The target is a cupin domain-containing protein from Halobacteria, a member of a family built around a barrel of beta strands. The site lies mostly on those strands, where nonpolar side chains sit beside exposed backbone and a few acidic residues.

The target sequence is: MNTDQDDTQMFDQGIIHVDSGESVTRHVHRYSGETFYGLEGEGEIVVDGEAVPCHADEHLVFIPPGVPHYPRNPDDADGTFRAMFVHSPAIINGDTYTVDEDGNLIDGEK

The starting binder, a 90-residue miniprotein, is: MSEGELSIKLIKFSENLSEELKRRLREALEEAVRRLRERREGAGRIAAIRAIALAINQVLQGTPPKKRYIADISFDEDTGEFDLEIREVN

Computed backbone of the complex, before any changes:
């Protein structure tokens, strides 16, 4: 990343897997925007307390920096929820924090 | 072979988006598609979606939005064409 050029680190990506009835921990990115694209199932991204659909092959969900969010697979959903995520720019140290429903930092690495 | 090349057939925006935001999004999306085609490196669906996501996110990141955004996408696997509707949701 920081060895020869910065534009090669303009993003990172991965895939989340969320079992029925589970959620990823609510968090905030300080510097990076995040986009989810549905790959499997009928999951949701809860963005600032509001559930936004992220269904396979149908939705892109955009989350700006500073907005609390978390992926969720409703317990009445059948099967696994998978989505691709992209951070832009790529996540750096100090970017990501876990928060509770009121936006307060939750201590610890979880 | 030219299958799977990214092609934007239609971009729509909900009425709540400002004209400046619509203009920026359209420009960014068209540039992203142009770049992907010039590279000729796997015009597969995931690479195309990533390019779209990066283009949109970059525009949205420049001004903190007060509302959430979602894009409905309709993909034609045979032609590589897609429709995109970017809208504001509650």

All the structures and binding outcomes here come from computer prediction, and none has been measured.

The binder lays its second helix across the target's T35, Y37, F62, M84 and V86, while its second strand pairs with the target's E58, L60 and F62 through backbone hydrogen bonds. This starting design is the current lead until another outperforms it.

Begin on the helix, with I to N at position 49 and L to Y at position 54. I49 rests on the target's Y37 and M84, and L54 on its F11 and V86. Would this design be predicted to lose its grip? Yes, by a wide margin. No reliable bound arrangement emerges. A polar amide and a bulky ring probably suit these greasy spots poorly, though their effects cannot be separated.

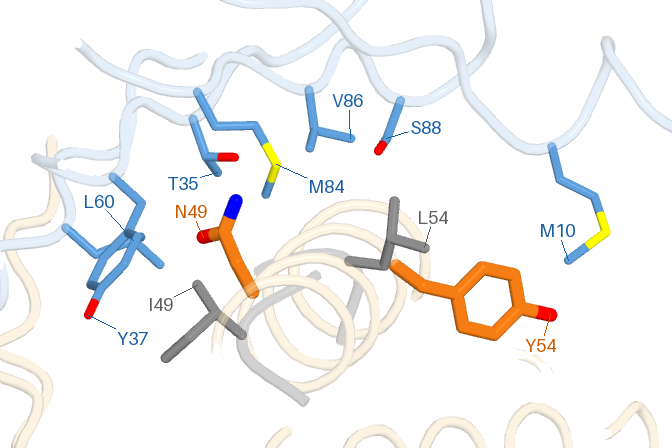
I to N at position 49 and L to Y at position 54 near the target's F11-containing region, with M10, Y37, M84 and V86 drawn; old side chains are gray, new ones orange and target residues blue. In every panel, a dashed line is a polar contact in that particular model; the description keeps to bonds found in a majority of the models.

Now take N to H at position 57, where the helix's asparagine lies against the target's G33 and hydrogen-bonds to its backbone. Is this expected to enhance or reduce affinity? It is expected to reduce it sharply. Histidine touches the target's G33, E34, T35 and S88 and hydrogen-bonds to T35 and the S88 backbone, but the bond to G33 is gone. A compact amide seems to fit better than a ring, even a well-connected one.

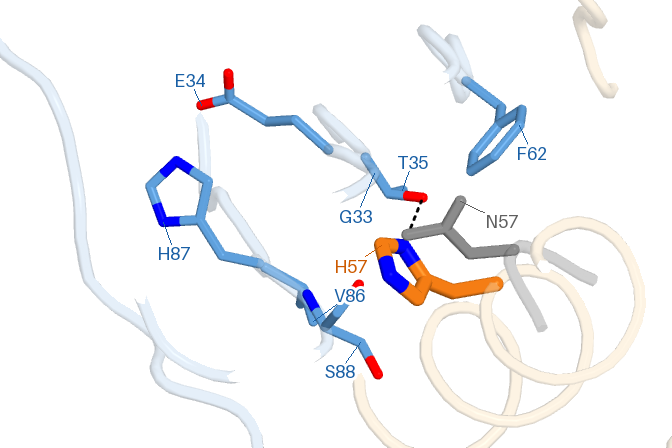
N to H at position 57, with the target's G33, E34, T35 and S88.

Consider R to K at position 45 with A to Y at position 71. R45, on the helix, forms a salt bridge with the target's D57 and a hydrogen bond with its Y37; A71, on the strand, pairs with target L60. Will the target be held less tightly in the prediction? Yes, far less, and the binder finds no dependable placement. Lysine keeps the charge but has less hydrogen-bonding reach, and tyrosine may crowd the paired strands. Either could be responsible.

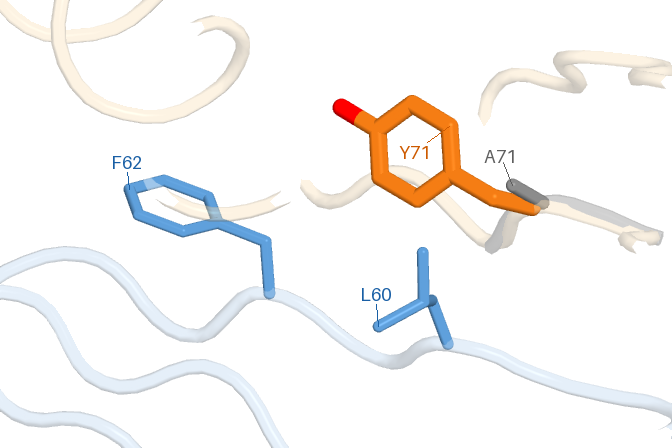
A to Y at position 71, with the target's L60 and F62.

Three helix mutations come together: I to A at position 49, I to L at position 56 and N to H at position 57. The original residues touch the target's Y37 and M84, its F62, and its G33, respectively. Does predicted binding improve? No, it regresses. A49 keeps the same partners, L56 leaves target F62 and only grazes target L60, and H57 again lacks the bond to G33. Why this costs less than histidine alone is unclear from the contacts.

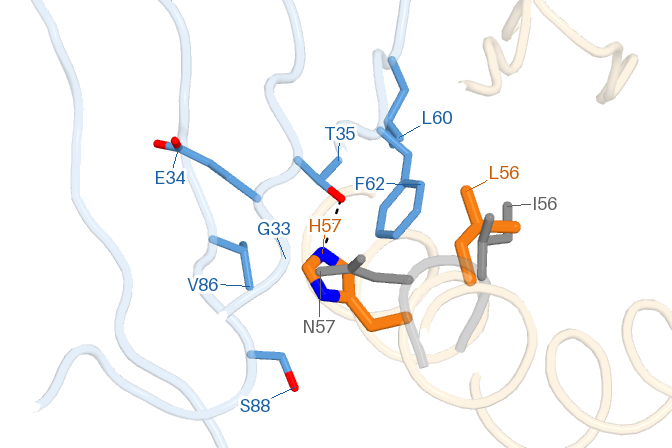
N to H at position 57 and I to L at position 56, with the target's G33, T35, L60 and F62.

What about L to S at position 60, where the helix's leucine leans on the target's F62? If we were choosing a design to order, would this one be expected to bind better or worse than the current lead? Worse. Serine still touches F62, but offers the ring little nonpolar surface, which probably matters. Binder L54 also loses target V86, and binder Q61 loses its bond to the target's S88 backbone.

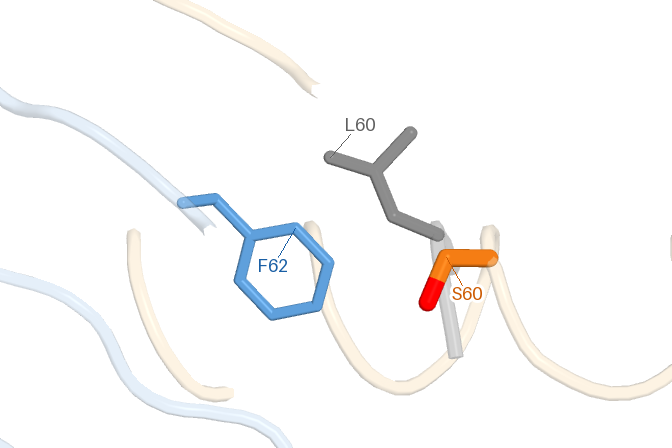
L to S at position 60, with the target's F62.

Move to the strands, with I to L at position 70 and V to L at position 89. I70 sits on the target's V52, P53 and H59, while V89, on the third strand, just brushes V52. Should we count this as a predicted gain of binding? Yes, and both mutations carry forward as the current lead. L70 now meets the target's V52, H59 and V61, and L89 settles onto V52. Together the leucines plausibly cover this nonpolar patch more fully.

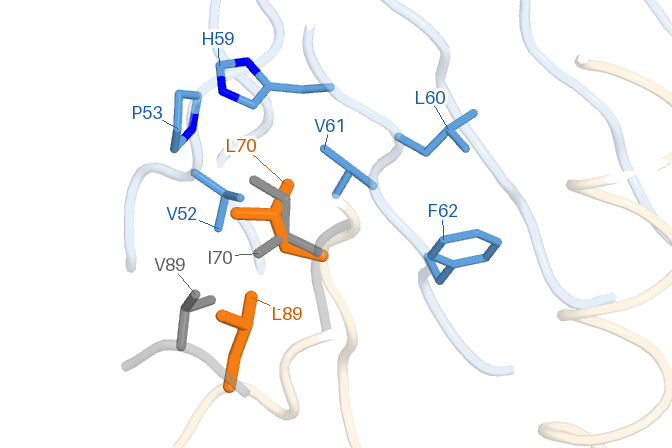
I to L at position 70 and V to L at position 89, with the target's V52, P53, H59 and V61.

Next comes L to V at position 54 with I to L at position 73. L54 spans the target's F11 and V86; I73 lies against target E58 and pairs with its backbone. Would the modelled grip loosen? Yes, greatly. L73 keeps the backbone bond and touches target Y37, while V54 reaches F11 but not V86. The shorter valine may leave a gap, although this pair cannot establish that.

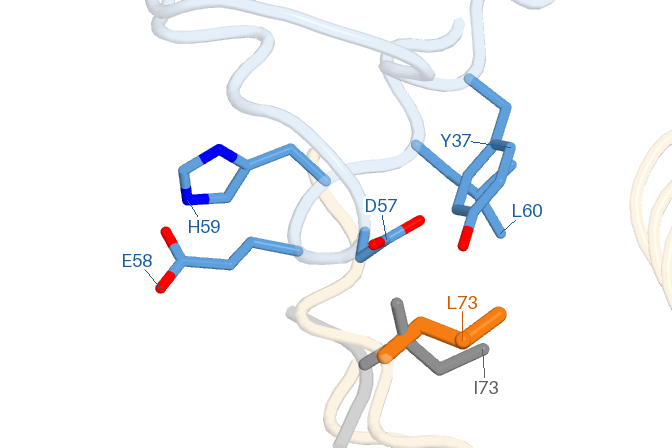
I to L at position 73, with the target's Y37 and E58.

Try L to F at position 54 alone, replacing that same leucine on the target's F11 and V86. Should we expect higher or lower affinity? Expect it to be much lower. The ring touches the target's M10, F11 and S88 but misses V86, and binder R45 loses its bond to target Y37. Being hydrophobic is apparently not enough here; shape matters too.

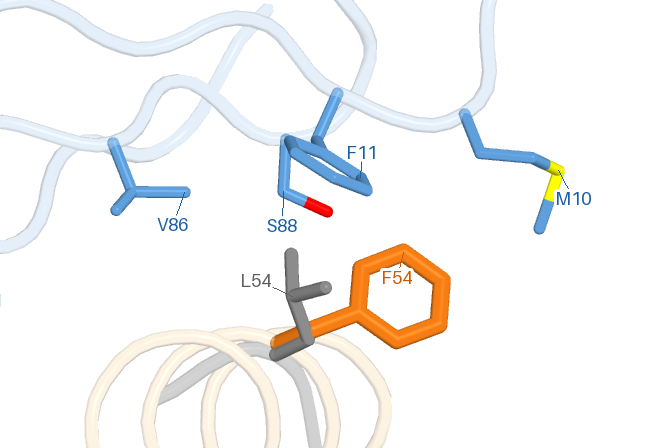
L to F at position 54, with the target's M10, F11, V86 and S88.

Suppose two helix residues shrink, through I to V at position 49 and L to A at position 54. The first touches the target's Y37 and M84, the second its F11 and V86. Is the target predicted to be bound less tightly? Yes, plainly so. V49 keeps both partners, but A54 retains only F11, and binder R45 again loses its bond to Y37. Thinner packing is a likely cause, with V86 once more out of reach of position 54.

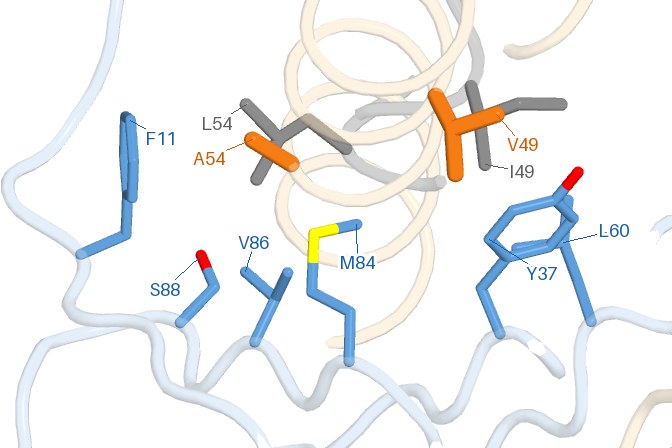
I to V at position 49 and L to A at position 54, with the target's F11, Y37, M84 and V86.

Now reverse a charge with R to E at position 45, where arginine bonds to the target's Y37 and forms a salt bridge with its D57. Is this an improvement in computed binding? No, it is a step back. Glutamate still hydrogen-bonds to Y37, but puts a negative charge beside D57, and binder I49 slips off target M84. Trading attraction for repulsion is the likeliest explanation.

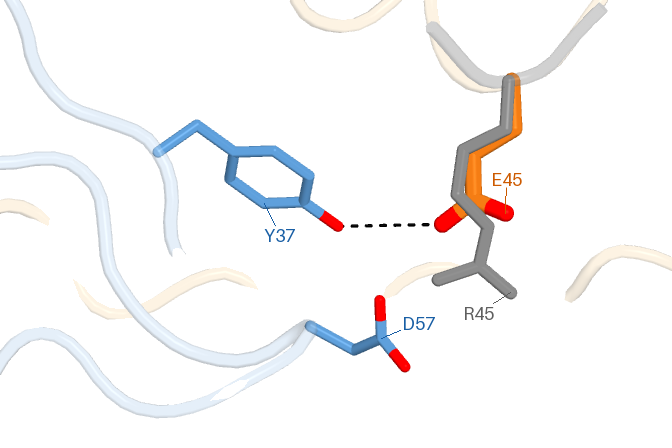
R to E at position 45, with the target's Y37 and D57.

Take L to F at position 54, Y to D at position 69 and N to Y at position 90. L54 contacts the target's F11 and V86, Y69 rests on target F62 and pairs with its backbone, and N90, at the binder's tail, skims target E50. Against the current lead, is the forecast for binding better or worse? Far worse, with no trustworthy complex to inspect. F54 was costly alone, so it may suffice to explain this, and we learn little about the other two.

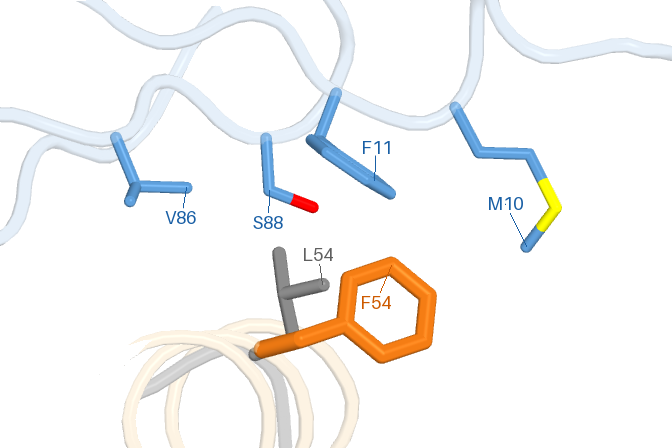
L to F at position 54, with the target's M10, F11, V86 and S88.

Combine R to E at position 45, D to S at position 72 and I to L at position 73. R45 engages the target's Y37 and D57, D72 lightly touches its E58 and H59, and I73 pairs with E58. Is this a gain-of-binding design in the prediction? No, it loses heavily. E45 again faces D57, S72 makes only glancing contact, and L73 meets the target's Y37 and L60. Binder Y69 also loses its backbone bond to target F62, so frayed strand pairing may compound the repulsion.

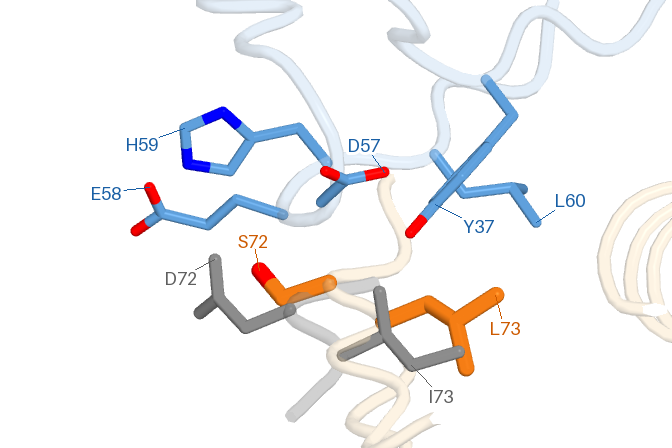
I to L at position 73 and D to S at position 72, with the target's Y37, E58, H59 and L60.

Consider Y to V at position 69 by itself. The tyrosine lies on the target's F62 and hydrogen-bonds to it backbone to backbone. Would the binder be expected to lose grip? No, its predicted grip tightens, and this becomes the current lead. Valine gives up the side-chain contact but keeps the backbone bond, while binder N57, R68 and I73 pick up the target's S88, P64 and Y37, respectively. Valine favors strand geometry, and its smaller size may let the neighbors settle closer.

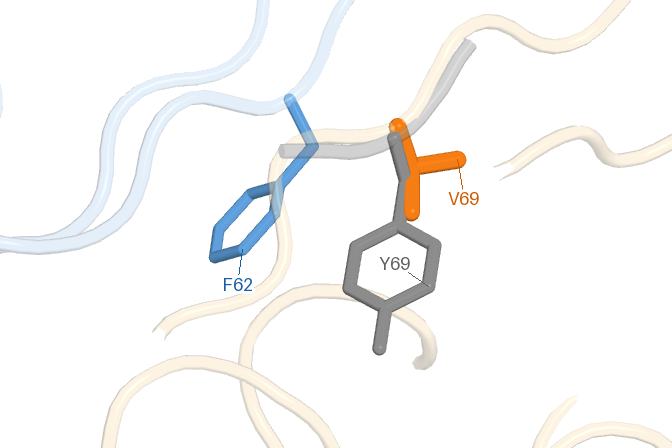
Y to V at position 69, with the target's F62.

Back on the helix, take A to V at position 53 and L to M at position 54. A53 sits on the target's T35 and V86, and L54 on its F11 and V86. Is the expected effect enhancing or reducing? Affinity is expected to fall steeply. V53 lands instead on the target's Y37, L60 and M84, M54 keeps only F11, and binder I56 and N57 lose target F62. The helix seems to shift, perhaps because position 53 has little spare room, though methionine may contribute.

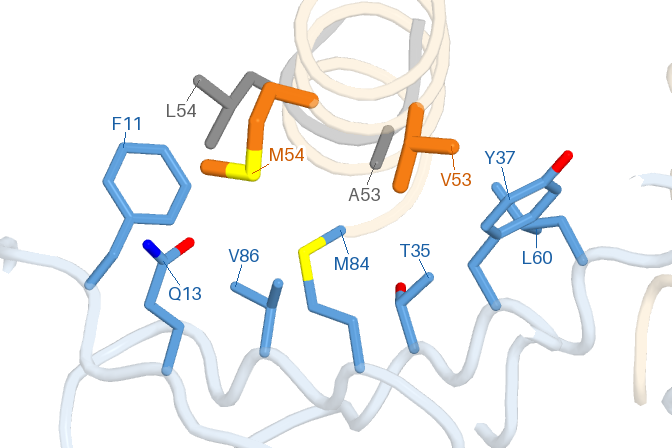
A to V at position 53 and L to M at position 54, with the old binder laid onto the new pose and the target's F11, T35, Y37, M84 and V86 drawn.

Farther along are L to W at position 60 and Q to L at position 61. L60 presses on the target's F62; Q61 touches target P65 and bonds to the backbone of target S88. Will modelled binding be less tight? Yes, much less. Tryptophan leaves F62 and scarcely reaches target P64, while L61 keeps P65 but cannot make the hydrogen bond. The large ring may not fit where leucine did, but the two mutations share the result.

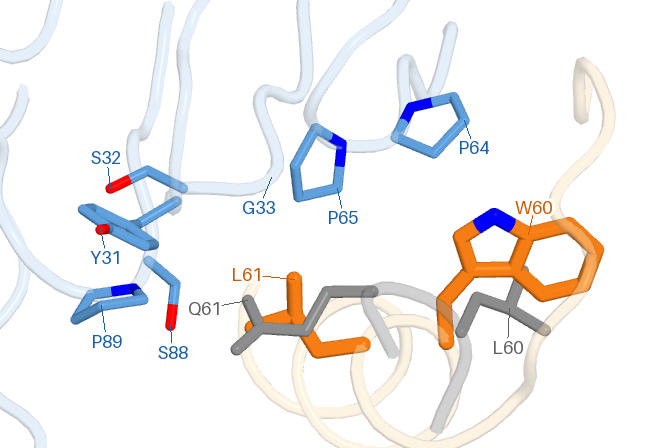
Q to L at position 61 and L to W at position 60, with the target's P64, P65 and S88.

Now combine L to I at position 17, R to A at position 68 and I to L at position 73. L17, in a loop, has no lasting target contact. R68 touches the target's V47, P64 and V67 and forms a salt bridge with its D48, while I73 touches the target's Y37 and L60 and pairs with E58. Does this represent a predicted improvement? Yes, and all three mutations enter the current lead.

I17 still makes no steady contact, A68 keeps only V47, and L73 keeps L60 and the E58 bond. The binder's P64 and P65 now meet the target's P64, and binder P65 also reaches target F62. Removing arginine may let this loop close in, though no mutation is isolated. L73 also appeared in two poor designs, which casts suspicion on its companions there.

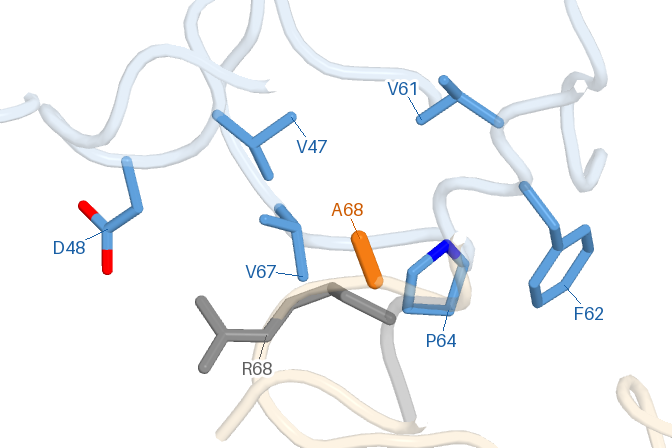
R to A at position 68, with the target's V47, D48, P64 and V67.

What of Q to A at position 61, where glutamine bonds to the target's S88 backbone? Is this design expected to bind better or worse? Neither; the prediction is about the same, and the current lead stays. Alanine merely brushes target F62, while binder N57 gains a hydrogen bond to target T35. The S88 bond appears dispensable or readily offset, which points toward tryptophan in the earlier pair at positions 60 and 61.

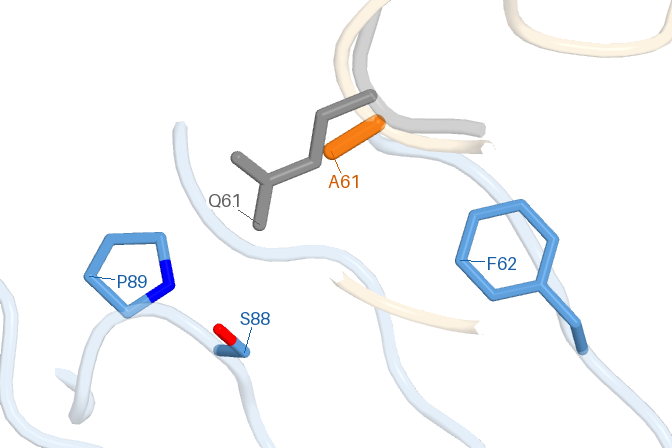
Q to A at position 61, with the target's F62, S88 and P89.

Take I to Q at position 46, V to I at position 69 and A to H at position 71. I46, on the helix, grazes the target's Y37 and L39, while V69 and A71 pair with the backbones of its F62 and L60. Should we predict a gain of binding? No, a large loss. Both backbone pairings survive, H71 adds contact with L60, and Q46 only skims L39. But binder I56, P64 and A68 lose the target's F62, P64 and V47, respectively. Extra bulk along the strand may disturb the surrounding packing, though polar Q46 could also matter.

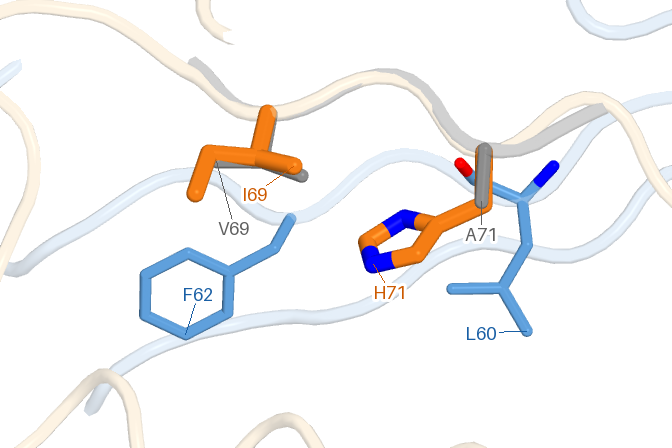
A to H at position 71 and V to I at position 69, with the target's L60 and F62.

Consider I to M at position 46 and I to L at position 52, both on the helix. I46 lightly touches the target's Y37 and L39, and I52 its L60. Would the predicted grip loosen? No, it stays about the same, and the current lead is kept. M46 makes fuller contact with Y37 and L39, while L52 remains marginal. These peripheral positions seem to tolerate such nonpolar swaps without rewarding them.

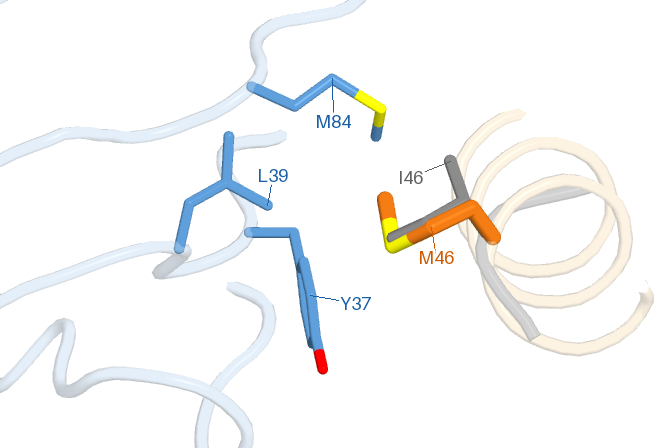
I to M at position 46, with the target's Y37, L39 and M84.

The best design overall therefore carries L to I at position 17, R to A at position 68, Y to V at position 69, and leucine at positions 70, 73 and 89. It is predicted to bind far better than the start, with a confidently modelled interface.

Its sequence is: MSEGELSIKLIKFSENISEELKRRLREALEEAVRRLRERREGAGRIAAIRAIALAINQVLQGTPPKKAVLADLSFDEDTGEFDLEIRELN

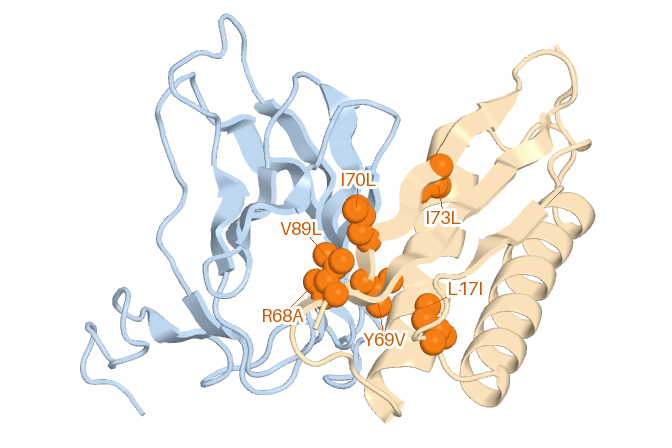
The whole final complex, with the target pale blue, the binder pale orange and the side chains that differ from the start as orange spheres.

So what does this target want? On the binder's helix, the predictions favor a positive arginine at position 45 beside the target's D57, isoleucine at position 49 on its Y37 and M84, and a small alanine at position 53 on its T35 and V86. They favor leucine at position 54, spanning the target's F11 and V86, asparagine at position 57 for its G33 backbone, and aliphatic I56 and L60 against its F62. The evidence is most direct at positions 45, 54, 57 and 60, each of which was mutated alone.

On the binder's strands, they favor unbroken backbone pairing from positions 69, 71 and 73 to the target's F62, L60 and E58. The preferred side chains are compact at positions 68, 69 and 71, with leucines at positions 70 and 89 covering the target's V52. Binder position 61 appears more forgiving, as do 46 and 52 for nonpolar swaps.

The predictions argue against an acid at binder position 45, any of the tested replacements for L54, histidine at 57, serine at 60 and, less certainly, large rings at 60 or 71. Above all, they favor side chains that fit without displacing their neighbors, since added contacts alone do not ensure better predicted binding.